Side-chain replacements in an antibody against a DUF7716 protein

The target was a DUF7716 domain-containing protein from Bacillota: MEKLIDLREVLVNVEKFSWEDSLFLPPTETWSLDTNCAILNTDDLDDEEEPRFAIDNNLKDALTIQDVQGVVMNIREQHPECTDDDLLKALLHYYQHDAFIVL

The starting antibody Fv, numbered sequentially along each chain, was: VH: QVQLKESGPGLVAPSQSLSITCTVSGFSLTNYDVHWVRQPPGKGLEWLGVIFLAGQIGYNSALMSRVSISKDNSKSQVFLKMKSLQTDDTAMYYCARNNYGPRDKYNEIDYWGQGTSVTVSS VL: QAVVTQESALTTSPGETVTLTCRSSTGAIKNSRNLNWVQEKPDHLFTGLIGGKTFRVPGVPARFSGSLIGDKAALTITGAQTEDEAIYFCALIKSEEVVFGGGTKLTVL

Computed backbone of the complex, before any changes:
């Protein structure tokens, strides 16, 4: 599925995406719920190869969907009423610290 | 100490169902994925499926009509169920942990259970 | 449906360097992210050796290394030891399934 989507859509609907794919995000900006991103499969790429769609849209491999699913599951267990902003905070924390957020 | 231990019925009659429990210790199922793999006598390894830390499940497409995987995080248990067993389902059955490296983005099958023998015969 | 092919058997001697290979029927093995190596010792004792990105599983001796060579994956044992006598499986962890090779029986004389 090679298209731009909002990071909000990824976080809210993470179960609908394939665990084998990767979340590609802009490398040079602070991410928000409205950040355009892509979910791309990388199975057949060389180790240093980047998908053409990612190059064309200035996106870099950031996290696997497996990672994002783990982040979302973790924050929902801690805070069952978590908001979209809570999901984003949990994702940013995980990306920056290699650890799930602790509320 | 990371450990996985399979527990199953030993003998099963043809056409019956199999249930195997993988009990894990030394790690949380909320942080690691678990694979199911079998090895028929004198043969190589056949992957059956995986259950991810988030609860998503992947199956071997050739077996997915007969195989069901689930887990109970609070009990540290992963379950394999197979229906309509035949004699060629005779094998050692293993669960194995997938260590997942978020910063380096790698998958690593590192620890295996000792396996449980399942024989399908009359 | 990929078929993963490995040498059925190899023989080496203590101190020698030996390379085991792994080939996919669907084409070249292009990246190390999807590649694992597993060791089976007698009595069904399985342990991981090399994980994705050729990272060595903690506790695995440094003589074991993974690489991509041409269109194949390779496991190299630099300075083989008698305890390295085992069966070695490669695994391709792909988007829809994991495919194991047939395994290579390594004999160390």
């Amino acid at each position: 599925m090679e298209k731009l989507i909002d990071l909000r859509e990824v976080l809210v609907n993470v179960e609908k995406f394939s665990w084998e794919d990767s979340l590609f995000l802009p490398p040079t900006e602070t991410w928000s719920l409205d950040t355009n991103c892509a979910i791309l499969n990388t199975d057949d790429l060389d180790d240093e190869e980047e998908p053409r769609f990612a190059i064309d849209n200035n996106l870099k491999d950031a996290l696997t969907i497996q990672d994002v699913q783990g982040v979302v599951m973790n924050i929902r267990e801690q805070h069952p009423e978590c908001t979209d902003d809570d999901l984003l905070k949990a994702l940013l924390h995980y990306y920056q610290h290699d650890a799930f957020i602790v509320l | 100490q990371v450990q996985l231990k399979e527990s199953g019925p030993g003998l099963v009659a043809p056409s019956q169902s199999l249930s195997i429990t993988c009990t894990v210790s030394g790690f949380s199922l909320t942080n690691y994925d678990v694979h199911w793999v079998r090895q028929p006598p004198g043969k190589g390894l056949e992957w059956l499926g995986v259950i991810f830390l988030a609860g998503q499940i992947g199956y071997n497409s050739a077996l997915m009509s007969r195989v069901s995987i689930s887990k109970d995080n609070s009990k540290s248990q992963v379950f394999l169920k197979m229906k309509s067993l035949q004699t060629d389902d005779t094998a050692m059955y293993y669960c194995a942990r997938n260590n997942y490296g978020p910063r380096d983005k790698y998958n690593e099958i590192d620890y295996w259970g000792q396996g449980t023998s399942v024989t399908v015969s009359s | 449906q990929a078929v993963v092919t490995q040498e059925s058997a190899l023989t080496t001697s203590p101190g020698e360097t030996v390379t085991l290979t792994c080939r996919s029927s669907t084409g070249a093995i292009k990246n190390s992210r999807n590649l694992n190596w597993v060791q089976e010792k007698p009595d069904h004792l399985f342990t991981g050796l090399i994980g994705g990105k050729t990272f060595r599983v903690p506790g695995v001796p440094a003589r074991f290394s993974g690489s991509l060579i041409g269109d194949k994956a390779a496991l190299t044992i630099t300075g083989a030891q008698t305890e390295d006598e085992a069966i070695y499986f490669c695994a391709l962890i792909k988007s829809e399934e994991v495919v194991f090779g047939g395994g290579t029986k390594l004999t160390v004389l």

All structures and outcomes here came from computation, and none was measured.

Trial 1 changed heavy F to L at position 52 and light R to I at position 33, and predicted affinity fell sharply. Heavy F52 had rested against target W19 and Q66, while light R33 had hydrogen-bonded to the target T42 backbone and formed a salt bridge with target D47. The variant could not be placed reliably, so its contacts were unknown, and the starting design remained the baseline.

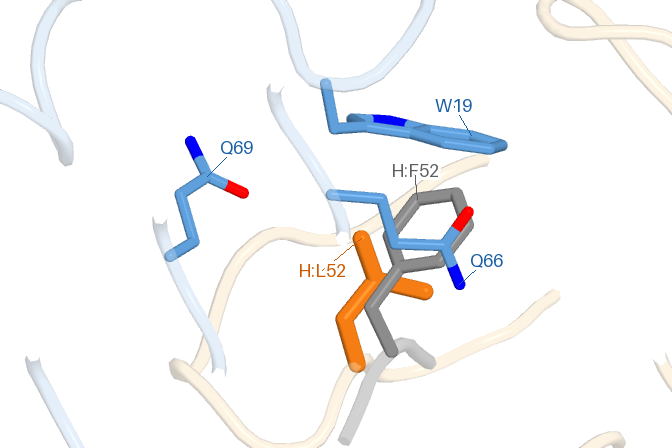
Heavy F to L at position 52, with the old side chain gray, the new one orange and target W19, Q66 and Q69 blue. Throughout, dashed lines are the polar contacts of just the one model drawn; a bond that most other predictions lack is treated as absent in the text.

As for trial 2, heavy L to D at position 53 with light K to Y at position 94, the antibody ended up binding far worse in the prediction. Heavy L53 had lacked a steady contact, and light K94 had only grazed target D43 and D44. Making the antibody more negative may have suited this acidic target poorly, but no dependable structure emerged to confirm that.

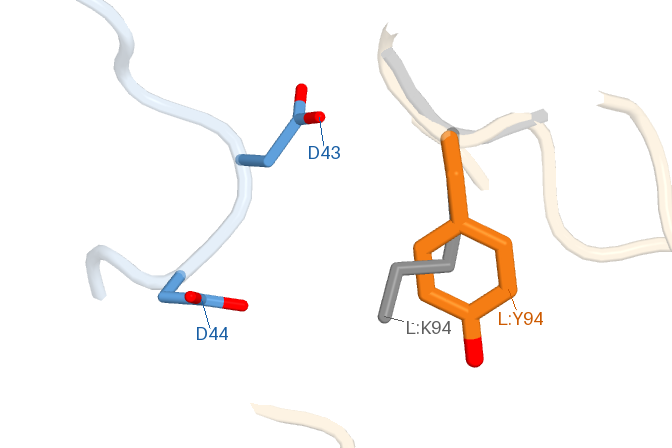
Light K to Y at position 94, overlaid on the baseline pose near target D43 and D44.

In trial 3, grafting light R to F at position 33 and light S to I at position 95 onto the baseline greatly loosened its predicted grip. Light R33 had paired with target D47, and light S95 had touched target E20 and hydrogen-bonded to target D43. The new arrangement was uncertain, but hydrophobic side chains were probably poor partners for these carboxylates.

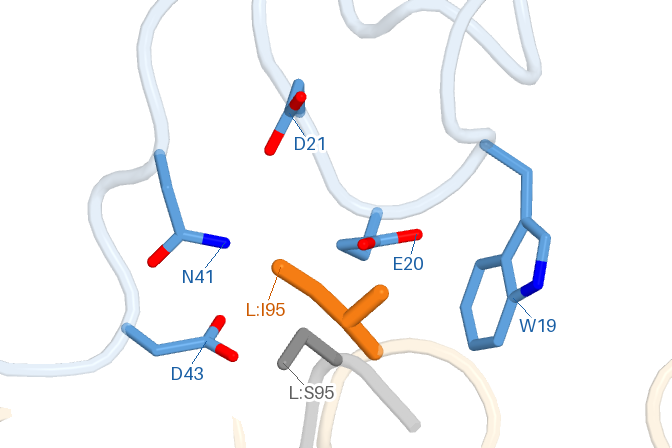
Light S to I at position 95, overlaid on the baseline pose near target W19, E20, D21, N41 and D43.

With heavy D to Y at position 33 in trial 4, affinity was predicted to increase greatly. This CDR-H1 position kept its hydrogen bond to target Q66, and the ring now also lay against that residue. The added surface or the removal of a negative charge may have helped, though light-chain contacts shifted too. The variant became the baseline.

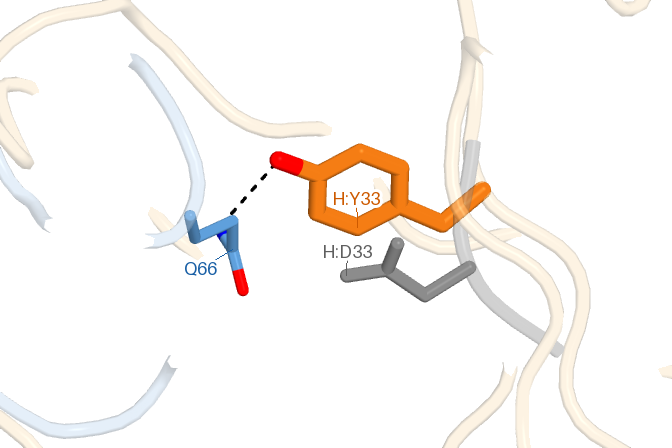
Heavy D to Y at position 33, beside target Q66.

The trial 5 variant, heavy G to P at position 58 with light S to D at position 95, was expected to bind much more weakly than the baseline. Heavy P58 made fuller contact with target W19. Light D95 kept a backbone hydrogen bond to target E20 but brought like charges together. Repulsion was a plausible cause, as was proline's restriction of the backbone.

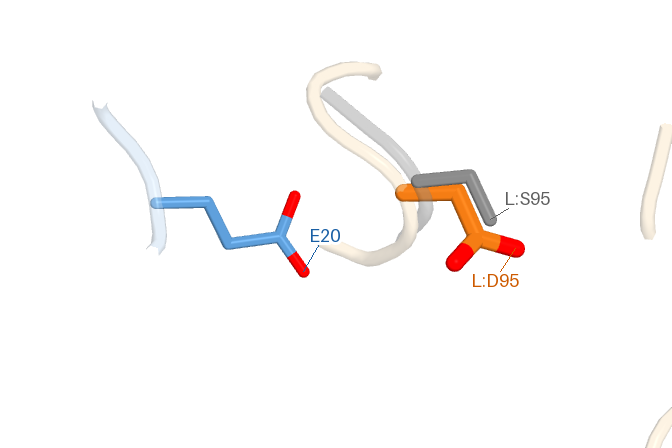
Light S to D at position 95, beside target E20.

Trial 6 changed heavy F to I at position 52 alone, and predicted affinity went down. Isoleucine in this CDR-H2 position still touched target Q66 but no longer met target W19, and light E96 lost its hold on target S18. This suggested that the contact between the aromatic rings was worth keeping.

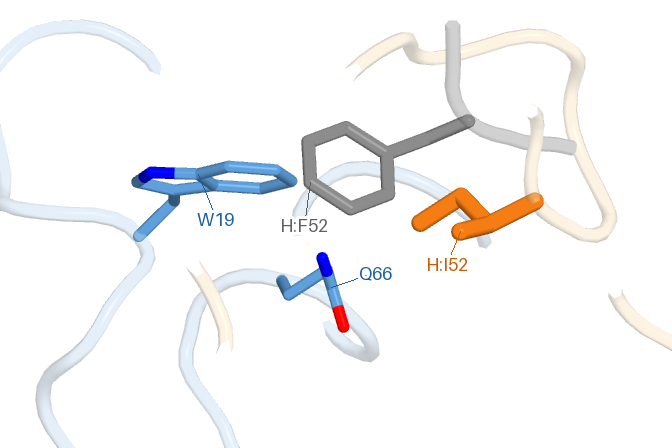
Heavy F to I at position 52, with target W19 and Q66.

As for trial 7, heavy F to Y at position 52 with heavy Q to T at position 56, modelled binding ended up far worse. Heavy Y52 touched and hydrogen-bonded to target W19 but left target Q66. The shorter heavy T56 gave up glutamine's contacts with target Q69 and M73. Either loss could have mattered, and keeping an aromatic ring was not enough.

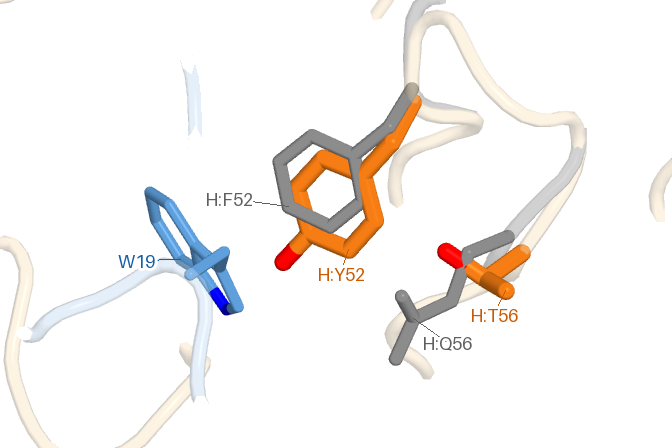
Heavy F to Y at position 52 and Q to T at position 56 near target W19, with the old antibody overlaid on the new pose.

In trial 8, introducing heavy Q to N at position 56 and light K to R at position 30 improved the predicted grip. Heavy N56 stayed against target Q69 and M73 and added a hydrogen bond to the target Q66 backbone. Light R30, in CDR-L1, kept lysine's contact with target D44 and added salt bridges to target D46 and E49, a natural match for this acidic loop. Their contributions could not be separated, and both entered the baseline.

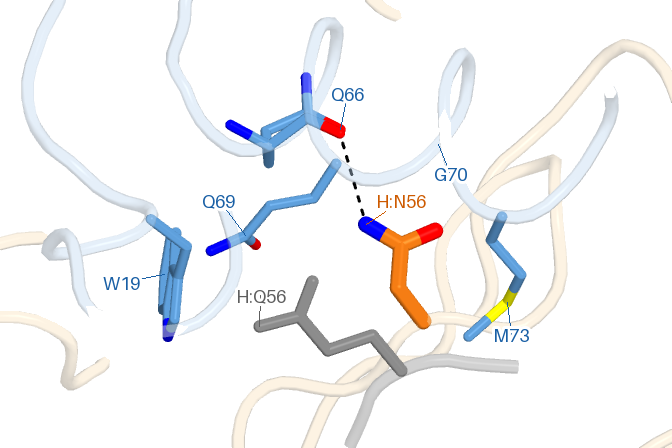
Heavy Q to N at position 56, with target W19, Q66, Q69, G70 and M73.

With heavy A to K at position 54 and heavy P to F at position 102 in trial 9, affinity was predicted to decrease steeply. Heavy A54 had nestled against target G70, M73 and F100, and lysine traded the methionine contact for a hydrogen bond to target N74. Heavy F102 reached target Y94. These contacts did not explain so large a loss.

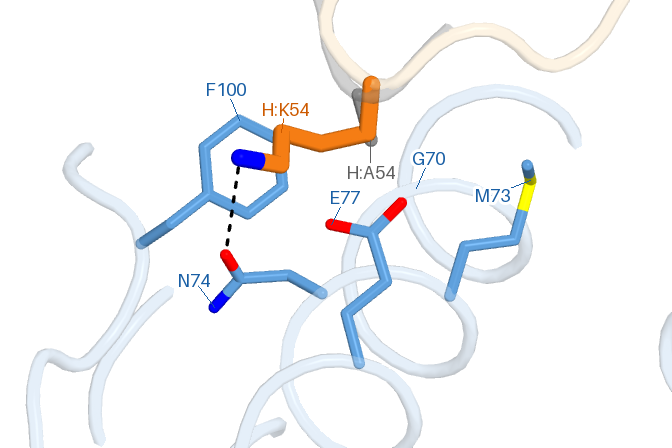
Heavy A to K at position 54, with target G70, M73, N74, E77 and F100.

The trial 10 variant, heavy Y to E at position 100 with light E to K at position 96, was expected to bind far more weakly. Heavy E100 lost tyrosine's hydrogen bonds to target T64 and D67. Light K96 still touched target S18 and E20 but lost glutamate's hydrogen bonds along target S18, W19 and E20. Positive charge apparently could not make up for these specific polar contacts.

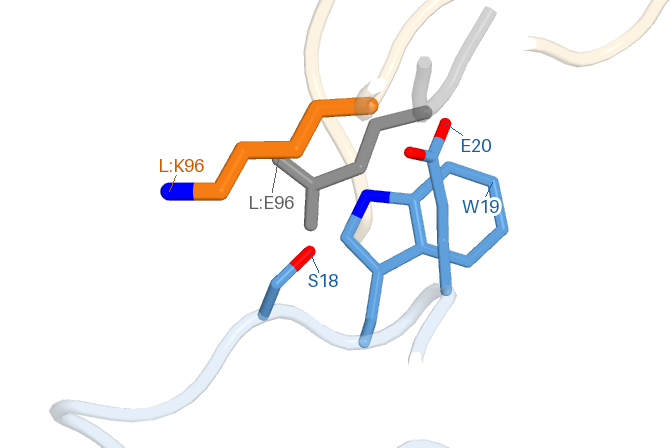
Light E to K at position 96, with target S18, W19 and E20.

Trial 11 changed heavy K to R at position 105 and light E to G at position 96, and computed affinity dropped. Heavy R105 stayed against target L63 and T64, gaining a hydrogen bond to target S22 and a salt bridge to target D61. Light G96, with no side chain, merely brushed target W19. Losing the glutamate's network may have outweighed any benefit from arginine.

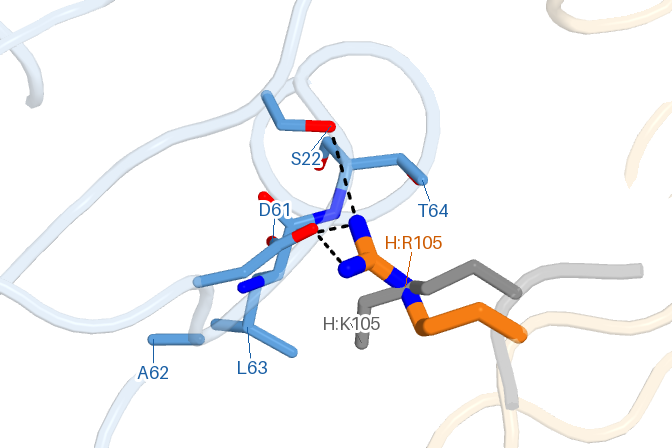
Heavy K to R at position 105, with target S22, D61, A62, L63 and T64.

As for trial 12, light S to R at position 32, the antibody was predicted to bind about as well as before. The backbone hydrogen bond to target D47 persisted, while a salt bridge replaced serine's side-chain hydrogen bond to the same residue. The exchange seemed roughly even, and the baseline kept serine.

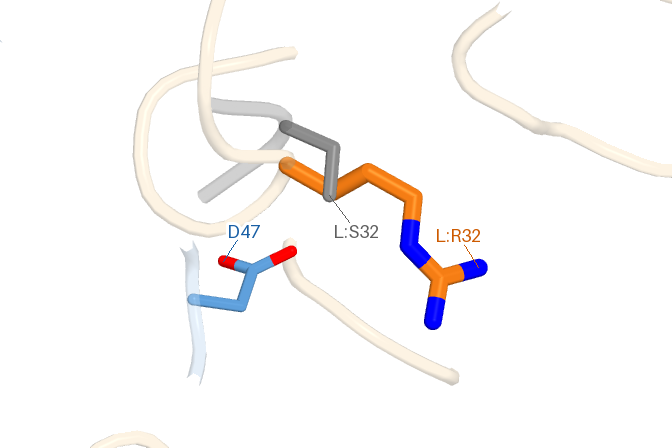
Light S to R at position 32, beside target D47.

In trial 13, grafting heavy P to R at position 102 and light I to W at position 93 onto the baseline tightened its predicted grip. In CDR-H3, proline had only skimmed target D98. Arginine formed a salt bridge with it, lay along target L63, D67 and Y94, and hydrogen-bonded to the target Y95 backbone. In CDR-L3, tryptophan exchanged a faint contact with target E20 for packing against target W19. Either may have filled underused space, and both were carried forward.

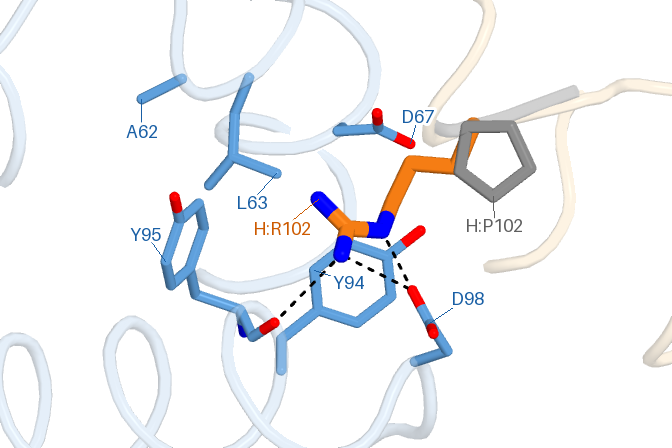
Heavy P to R at position 102, with target A62, L63, D67, Y94, Y95 and D98.

With light S to N at position 95 in trial 14, affinity was predicted to stay put. The residue's backbone still hydrogen-bonded to target E20, though no longer to target D43. A small, neutral polar alternative thus appeared tolerable, but the baseline was unchanged.

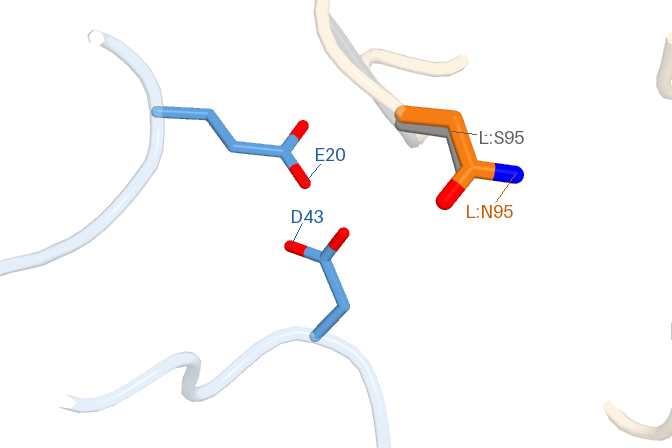
Light S to N at position 95, with target E20 and D43.

The trial 15 variant, heavy F to I at position 52 with light R to N at position 33, was expected to bind much less tightly. It yielded no trustworthy model of the complex. Heavy I52 had already been unfavorable alone, and neutral asparagine could not reproduce the salt bridge from light R33 to target D47, which probably added to the cost.

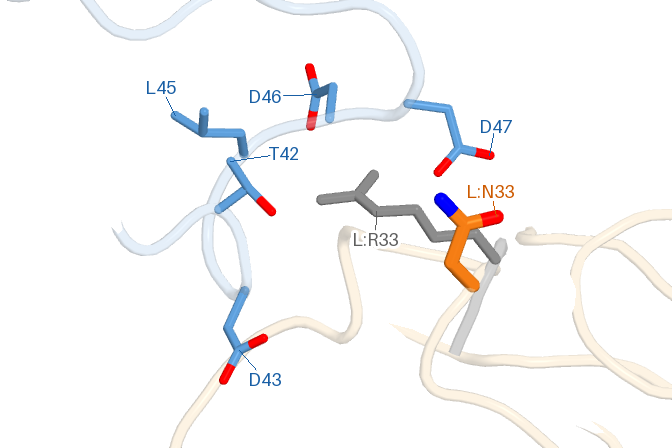
Light R to N at position 33, with target T42, D43, L45, D46 and D47.

Trial 16 changed heavy N to R at position 107 and light E to S at position 96, and predicted affinity went far down. Heavy N107 had had no steady partner, and arginine made only glancing contact with target W19, E20 and Q66. Light S96 kept the backbone hydrogen bond to target E20 but lost the bonds to target S18 and W19. This again pointed to light E96, although it was never replaced alone.

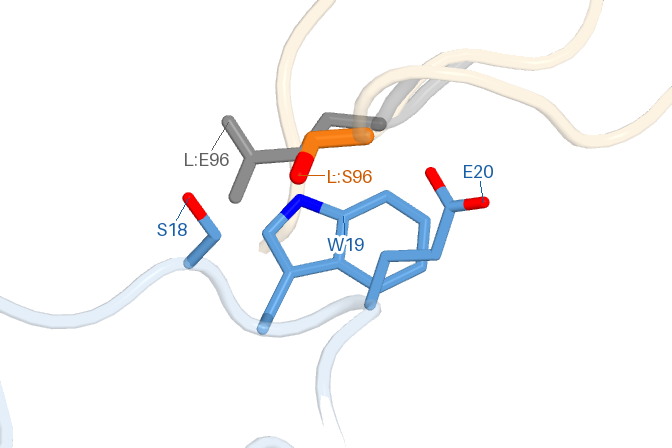
Light E to S at position 96, with target S18, W19 and E20.

As for trial 17, light R to E at position 33, predicted binding ended up far worse. Arginine had hydrogen-bonded to target T42 and paired with target D47. The variant's placement was unresolved, but the acidic loop would presumably repel glutamate. This lone replacement supported what the paired ones had suggested about the importance of light R33.

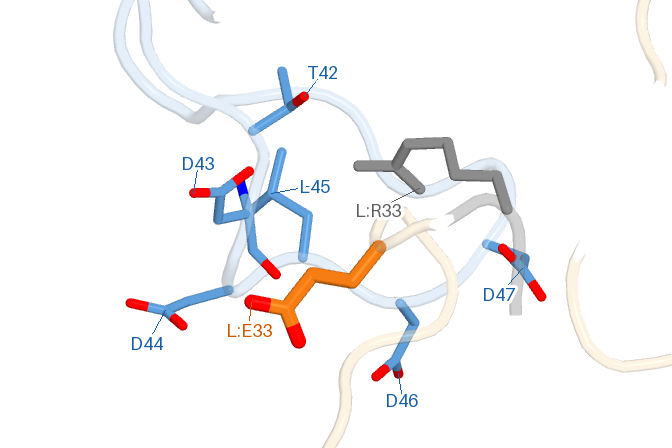
Light R to E at position 33, overlaid on the baseline pose near target T42 through D47.

In trial 18, introducing heavy Y to L at position 33 and heavy Y to K at position 100 greatly loosened the modelled grip. Heavy L33 could not keep tyrosine's hydrogen bond to target Q66. Heavy K100 leaned on target Q66 but lost the hydrogen bonds to target T64 and D67. The loss of either tyrosine, or both, could have been responsible.

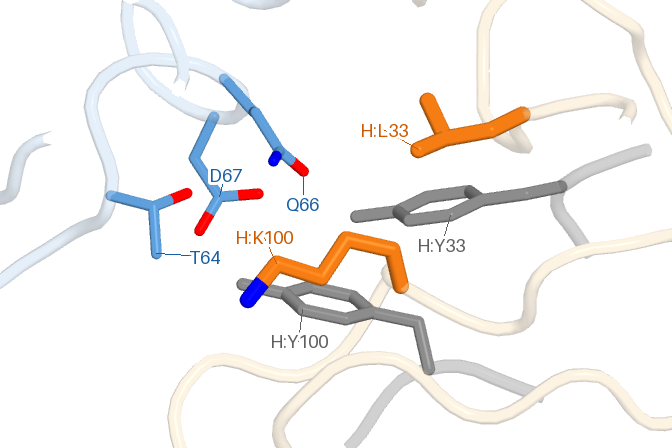
Heavy Y to L at position 33 and Y to K at position 100, with target T64, Q66 and D67.

The best design came from trial 13 and was predicted to bind far better than the start. It had acquired heavy Y33, N56 and R102 and light R30 and W93: VH: QVQLKESGPGLVAPSQSLSITCTVSGFSLTNYYVHWVRQPPGKGLEWLGVIFLAGNIGYNSALMSRVSISKDNSKSQVFLKMKSLQTDDTAMYYCARNNYGRRDKYNEIDYWGQGTSVTVSS VL: QAVVTQESALTTSPGETVTLTCRSSTGAIRNSRNLNWVQEKPDHLFTGLIGGKTFRVPGVPARFSGSLIGDKAALTITGAQTEDEAIYFCALWKSEEVVFGGGTKLTVL

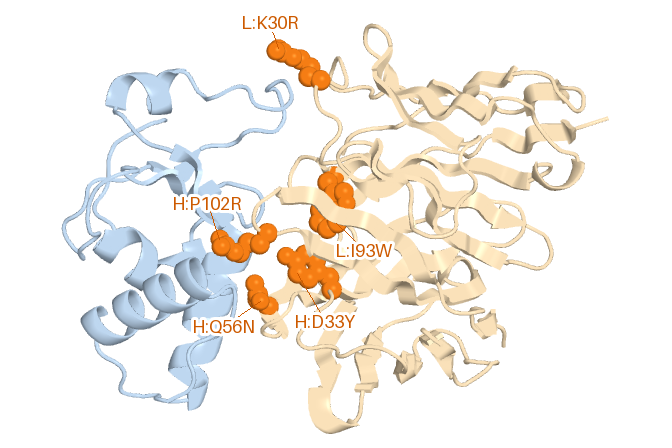
The whole final complex, with the target pale blue, the antibody pale orange and side chains that differ from the start as orange spheres.

Overall, the predictions favored positive side chains that reached particular target carboxylates. Light R30 and R33 met the acidic loop at target D46, D47 and E49, heavy R102 and R103 met target D98, and heavy K105 met target D61. They also favored aromatic rings at heavy F52 and light W93 against target W19, and hydrogen bonding from heavy Y33, N56 and Y100 around target T64, Q66 and D67. Light E96 suited the target loop from S18 to E20 despite its negative charge, while light position 95 did best with small, neutral polar residues.

The predictions argued most directly against reversing the charge of light R33 or trading the ring of heavy F52 for isoleucine. Less certainly, because the replacements came in pairs, they disfavored removing light E96 or the heavy tyrosines at positions 33 and 100, placing acidic or hydrophobic residues at light position 95, and adding positive charge without a well-placed partner on the target.